Engineer: The target is a HigA family addiction module antidote protein from Alphaproteobacteria bacterium MarineAlpha3_Bin3, possibly just one domain of it: MDIFSRDVPPTHPGVILAEALENMNLKIMPAASLLGTSRQTLHKIIRGDAPITPPMALKIGTLCGNGPNLWINMQTNHDLWHEARRMRREIEGIEKAVAAR

The starting binder is a nanobody of 119 residues: QVQLQESGGGLVQAGGSLRLSCAASGITSNILFLAWYRQTPGKQRERIAIINNGDSSDYVDSVKGRFTISRDDAKNTMYLQMNSLIPEDTAVYYCNLSQIRNNRLKKFWGRGTQVTVSS

Here is the predicted structure of the unmutated complex.
């Protein structure tokens, strides 16, 4: 699977969001207000300390004009890369069991 | 790979207008921003206009009210309408596209088109 073969972790979508907000001249507080969230929550997302959830992806996708799928897919790619490394032994066990069928 | 090609530059007298075009080829989905930059010799390239995928746009103060960025997604083309041109607008104009691929921001540049505004 391509996710196991990548040496470098996918960028957390919060990094991309921060750049998008900067390009729109939106500071953290006005951005949080538009997104219906707290400044603290938005800061956590931007730092990569909190996920972009589906409701937040809808809001961010509307703000930026590119729809929710781009944002949720980036979050999923990031999470899958990290989970695949954390769960490597368990996944290899499943692979062996399937191959033995 | 995305390729960008500018057109519409040229020589114009002060007070005149030009419309620049930027045709994009090889585009996949996930475009984040389209922008116009300009550069004069010996100076850094300056972003003067930007438009997101939802047609929200922003401008630097020096062109606000005179320049309009727009896009036509059916033609994969971005435009810069430049009105009330002044000699200080003389520069090479570049289009720029920001695309997200594999959780990374990738930027692509055109070759540039010269705009010369005579007094």
């Amino acid at each position: 699977m391509d996710i196991f073969s990548r040496d470098v972790p996918p960028t957390h979508p919060g990094v991309i969001l921060a750049e998008a907000l900067e390009n729109m001249n939106l500071k953290i507080m006005p951005a949080a207000s538009l997104l219906g969230t707290s400044r603290q929550t938005l800061h956590k997302i931007i730092r990569g300390d909190a996920p972009i959830t589906p409701p937040m992806a809808l809001k961010i996708g509307t703000l930026c004009g590119n729809g929710p799928n781009l944002w949720i897919n980036m979050q999923t790619n990031h999470d899958l890369w990290h989970e695949a490394r954390r769960m490597r032994r368990e996944i290899e066990g499943i692979e062996k069991a399937v191959a033995a069928r | 790979q995305v390729q960008l090609q500018e057109s519409g530059g040229g020589l114009v007298q002060a007070g005149g207008s030009l419309r620049l075009s930027c045709a994009a080829s090889g585009i996949t989905s996930n475009i984040l921003f389209l922008a116009w930059y300009r550069q004069t010799p010996g100076k850094q390239r300056e972003r003067i206009a930007i438009i997101n995928n939802g047609d929200s746009s922003d401008y630097v103060d020096s062109v606000k009210g005179r320049f309009t960025i727009s896009r036509d997604d059916a033609k994969n083309t971005m435009y810069l309408q430049m009105n009330s041109l002044i000699p200080e607008d003389t520069a090479v104009y570049y289009c720029n596209l920001s695309q997200i691929r594999n959780n990374r921001l990738k930027k692509f540049w055109g070759r540039g088109t010269q705009v010369t505004v005579s007094s």

How does it sit?

Analyst: All structures and outcomes here come from computation, not measurement. Numbering is sequential along each chain, with no antibody scheme. In the binder's CDR1, N30 rests on target L70, and F33 on target A20 and N23. CDR2 reaches target N23, N25, C64 and N66, while framework R47 hydrogen-bonds to N23. In CDR3, I100 lies against target I16, L70 and M74, N103 hydrogen-bonds to target T11, M74 and N77, and K107 forms a salt bridge with target E19. This design is our reference until a variant beats it.

Engineer: What happens with the binder swaps L32F and L105V together?

Analyst: The pair is predicted to be very harmful. In the reference, L32 in CDR1 grazes target I16, N66 and W71, and L105 in CDR3 leans on target E19. The variant cannot be placed reliably, and neither swap can be blamed alone.

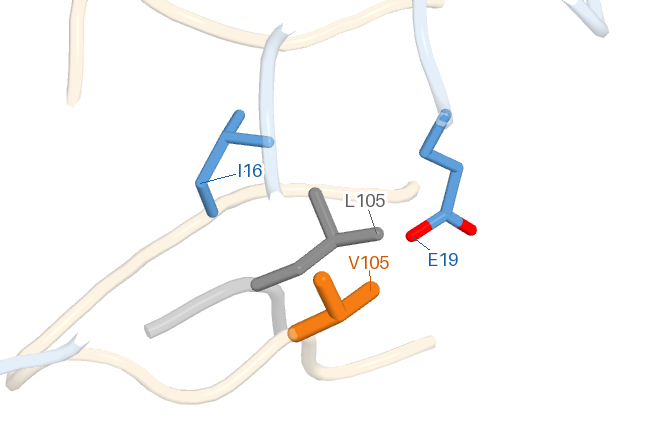
L105V overlaid on the earlier pose, with the old side chain gray, the new one orange, and target I16 and E19 blue. Here and below, any dashes link polar atoms that lie close in one sampled model; the text goes by what most predictions agree on, which may be fewer bonds.

Engineer: And I50R with N103R?

Analyst: That variant is expected to be a much weaker binder. I50 in CDR2 normally touches target N23, and N103 holds several hydrogen bonds. Long, charged arginines may fit poorly at either site, but there is no dependable structure to tell.

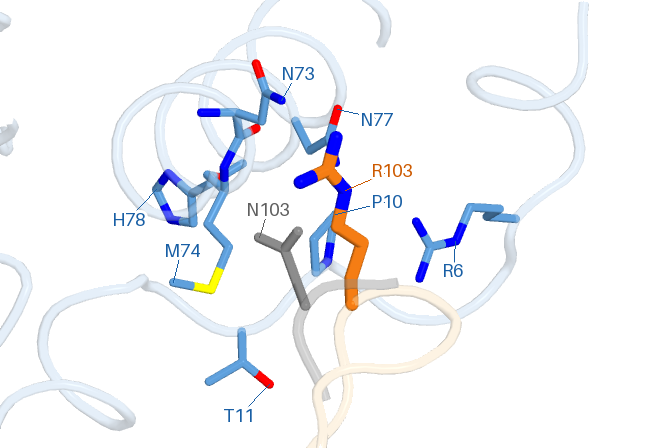
N103R overlaid on the earlier pose, near target T11, M74 and N77.

Engineer: What about L32I alone?

Analyst: It underperforms badly in silico, with no clear binding position. Leucine's faint contacts don't explain so large a loss. Branching closer to the backbone might disturb the shape of CDR1.

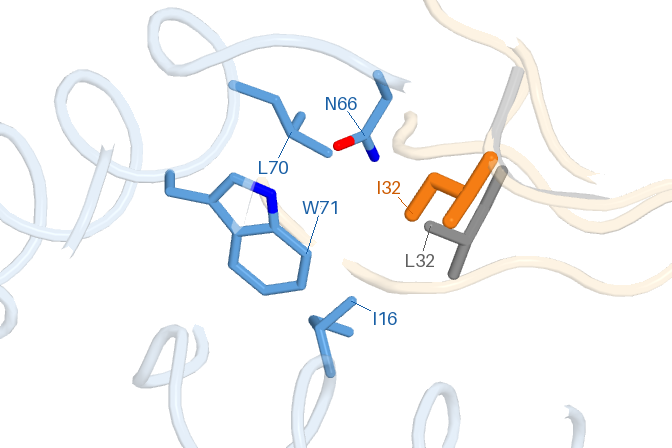
L32I beside target I16, N66, L70 and W71.

Engineer: How does N30W fare?

Analyst: It is inferior by the score. Asparagine lies against target L70, and tryptophan's large ring may not fit there, though the variant's placement is uncertain.

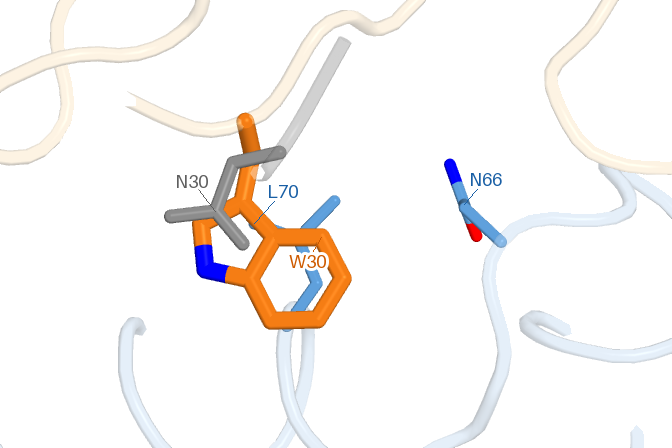
N30W with target N66 and L70.

Engineer: What does F33V do?

Analyst: The swap is predicted to be severely damaging. The ring covers A20 and N23 on a target helix. No trustworthy complex emerges with valine, which is probably too short to span them.

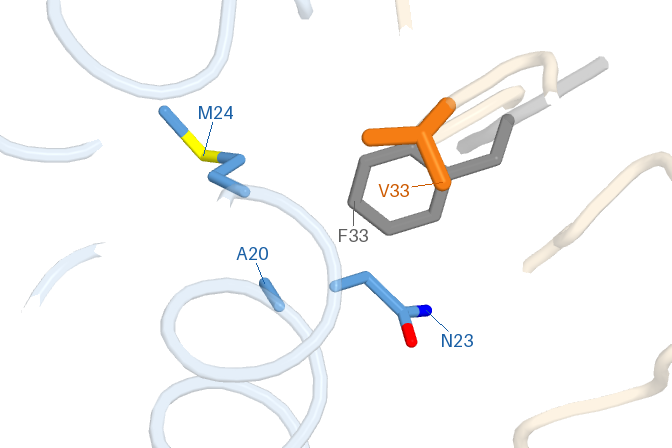
F33V facing target A20, N23 and M24.

Engineer: And N103T?

Analyst: A much weaker binder is expected. Asparagine nestles against target P10, T11 and M74, bonding to N77 and the backbones of T11 and M74. Threonine is also polar, but presumably lacks the amide's reach and geometry. Its own contacts remain unresolved.

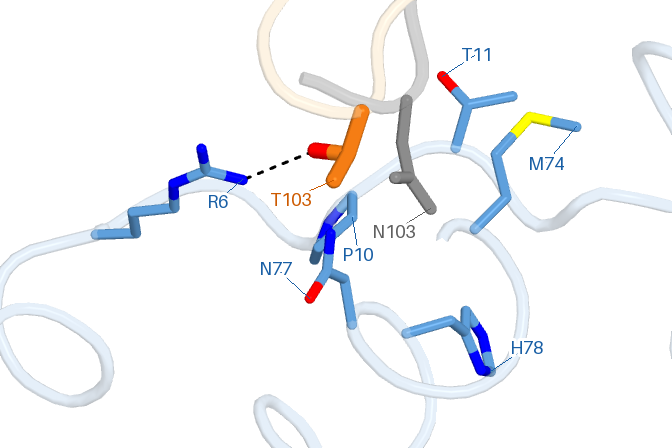
N103T among target P10, T11, M74 and N77.

Engineer: What about N52S in CDR2?

Analyst: By the score, it is far inferior. N52 hydrogen-bonds to the backbone of target C64. The shorter serine may not reach that loop, although the variant has no reliable pose to confirm this.

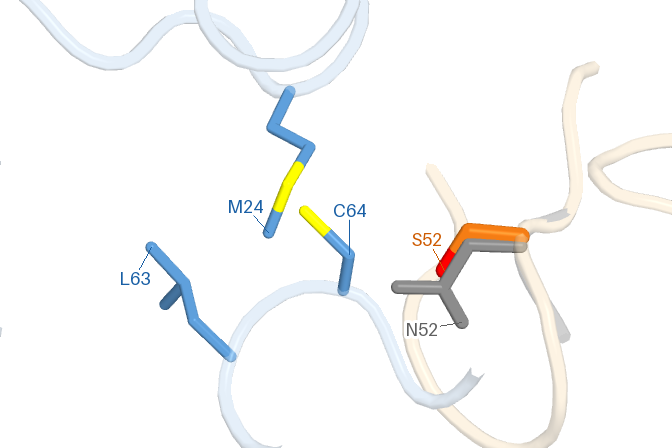
N52S overlaid on the earlier pose, near target M24, L63 and C64.

Engineer: How does S56Y compare?

Analyst: It is predicted to be very helpful, and becomes the reference. Serine at this CDR2 position has no lasting contact, whereas tyrosine lies against target M24 and hydrogen-bonds to its backbone. Aromatic rings pair well with methionine, so the gain plausibly comes from widening the interface.

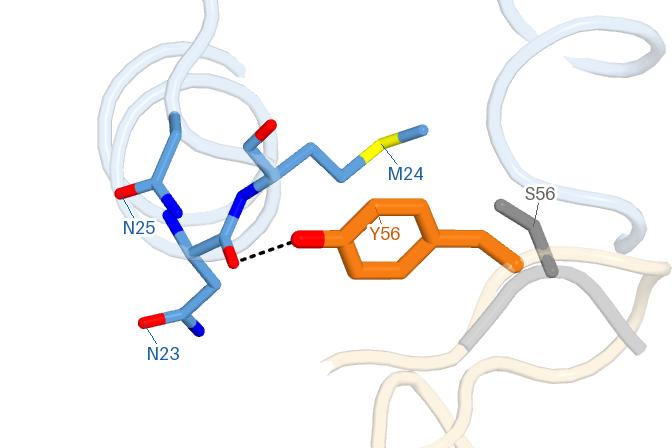
S56Y beside target N23, M24 and N25.

Engineer: With Y56 in place, what does F33A do?

Analyst: It underperforms heavily in silico. F33 now covers target M24 as well as A20 and N23. A lone methyl group would likely leave a gap there, and the variant finds no convincing position.

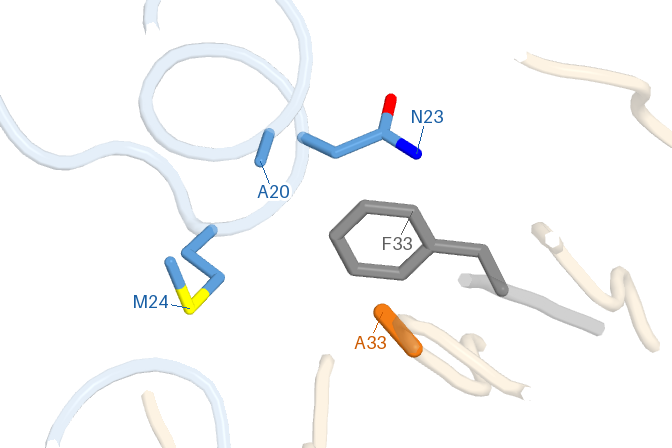
F33A with target A20, N23 and M24.

Engineer: And N103L?

Analyst: This is predicted to be highly damaging. Leucine touches target P10 and N77, and its backbone still bonds to T11, but the side-chain hydrogen bonds and the contact with M74 disappear. Since leucine is roughly asparagine's size, the site seems to need the amide itself.

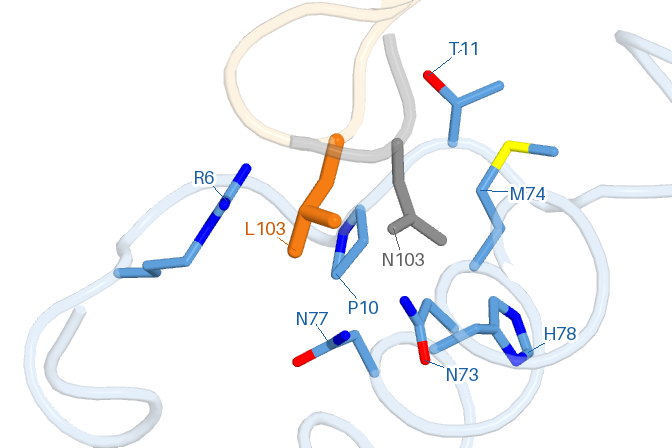
N103L among target P10, T11, M74 and N77.

Engineer: What comes of L32Y?

Analyst: The variant is expected to bind much more weakly. In this reference, L32 rests on target A20. Tyrosine finds no steady partner, and the binder shifts. Its I31 gains target N66 and W71, but N30 and I100 lose target L70, and I100 also loses M74. The ring seems to displace useful hydrophobic packing.

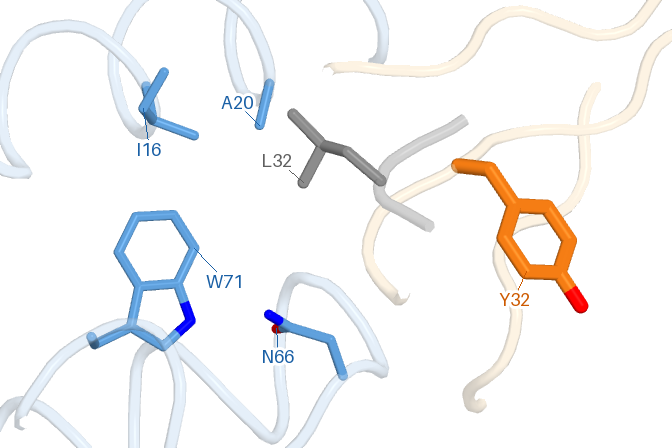
L32Y near target I16, A20, N66 and W71.

Engineer: What about L105G?

Analyst: It is predicted to be harmful. Leucine's contact with target E19 gives way to a glancing touch on I16. Glycine removes the side chain and may also loosen CDR3.

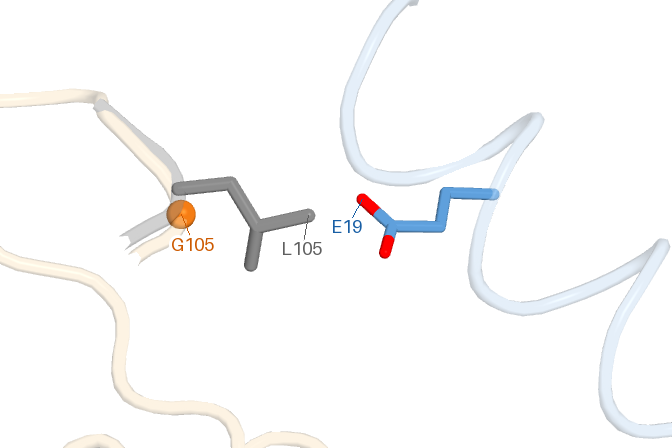
L105G beside target E19.

Engineer: How does G54A fare?

Analyst: It outperforms the reference in silico and is carried forward with Y56. Glycine in CDR2 skims target C64 and G65, and alanine extends that light contact to T62 and L63. Binder N52 loses its bond to the C64 backbone, so the contacts don't readily explain the gain. The methyl may steady the loop.

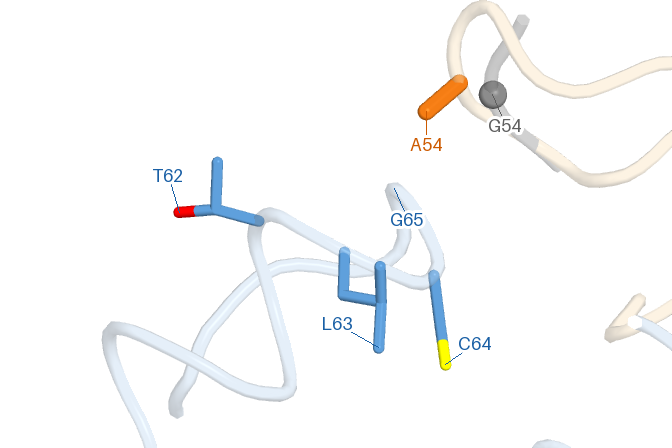
G54A along target T62, L63, C64 and G65.

Engineer: What does F33A do on this background?

Analyst: Again it is far inferior by the score. Alanine only brushes target N23 and M24, and the binder moves. Its L32 takes up target A20 and N23, but the hydrogen bonds from binder I31 to target N66 and binder R47 to target N23 are lost. The ring apparently helps set the whole pose.

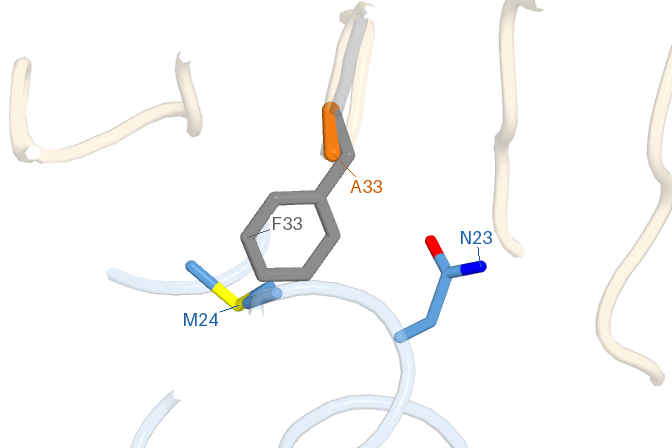
F33A near target N23 and M24, with the old binder overlaid on the new pose.

Engineer: And A54M?

Analyst: The prediction is that it is very damaging. Methionine presses against target G65, and binder N52 switches its backbone partner from target L63 back to C64. Binder L32 loses its contact with C64, and N53 its backbone bond to it. There seems to be room for a methyl but little more.

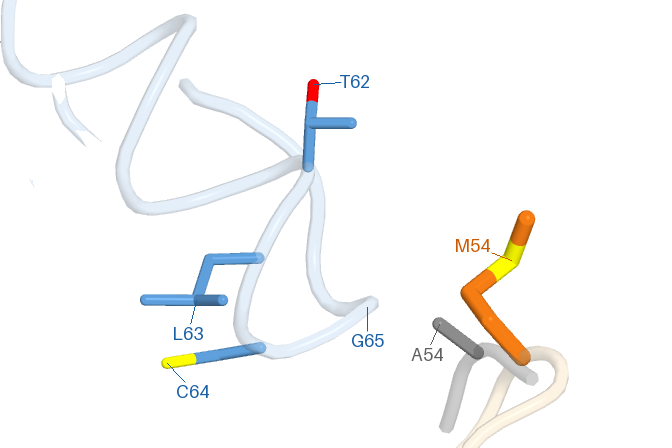
A54M along target T62, L63, C64 and G65.

Engineer: What about N30L?

Analyst: It underperforms by a wide margin in silico. Leucine keeps target L70 and adds N66, yet binder I31 loses its backbone bond to N66, L32 its packing with target C64, and N53 its backbone bond to C64. The added contact probably costs more in neighboring interactions than it supplies.

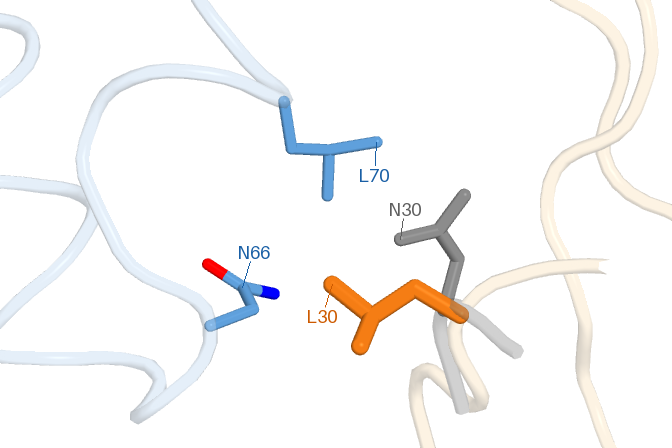
N30L with target N66 and L70.

Engineer: What happens with Y56F and R104E together?

Analyst: This variant is expected to be a stronger binder, and both swaps are kept. Phenylalanine stays against target M24 without tyrosine's hydrogen bond. In CDR3, arginine only grazes target T11 and I16, whereas glutamate forms a salt bridge with target R6 and hydrogen-bonds to T11. Binder N103 gains target I3 and L105 gains I16, while N53 loses N66. Matching R6's positive charge is a plausible cause, but neither swap is tested alone.

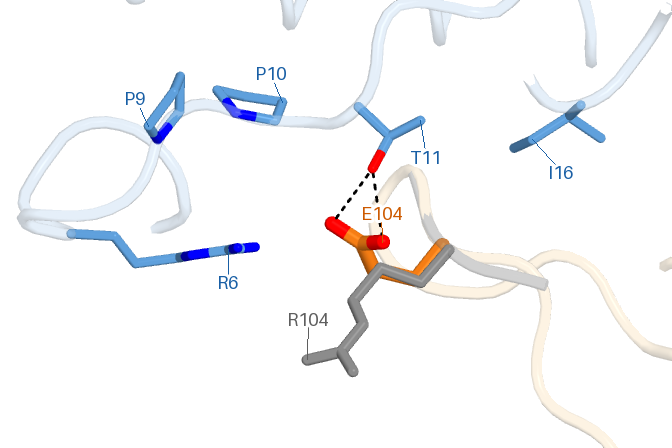
R104E near target R6, T11 and I16.

Engineer: Which design is best overall?

Analyst: The one carrying G54A, S56F and R104E, which is predicted to be a much stronger binder than the start and has a confidently modelled interface: QVQLQESGGGLVQAGGSLRLSCAASGITSNILFLAWYRQTPGKQRERIAIINNADFSDYVDSVKGRFTISRDDAKNTMYLQMNSLIPEDTAVYYCNLSQIRNNELKKFWGRGTQVTVSS

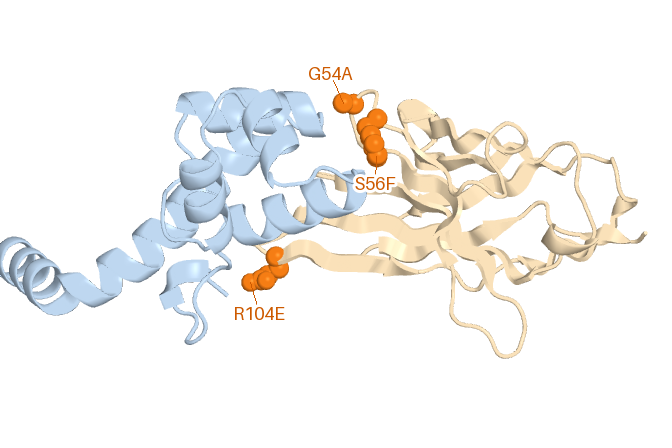
The final complex, with the target pale blue, the binder pale orange, and side chains that differ from the start as orange spheres.

Engineer: So what does this target want from a binder?

Analyst: The predictions favor aromatic rings at binder positions 33 and 56, covering the target's A20 to M24 stretch, and asparagine at 103, bonding to target T11, M74 and N77. Binder I100 and L105 supply hydrophobic contact, while E104 and K107 complement the charges of target R6 and E19, though I100 and K107 are never varied and E104 is not isolated. Along the target's L63 to N66 stretch, the models prefer asparagine at binder 52 and a small alanine at 54, with N30 and L32 left in place.

They disfavor shrinking binder 33, 52 or 105, replacing the amide at 103, and putting bulky side chains at 30, 32 or 54. A new contact appears worthwhile mainly when the surrounding packing and backbone hydrogen bonds largely survive it.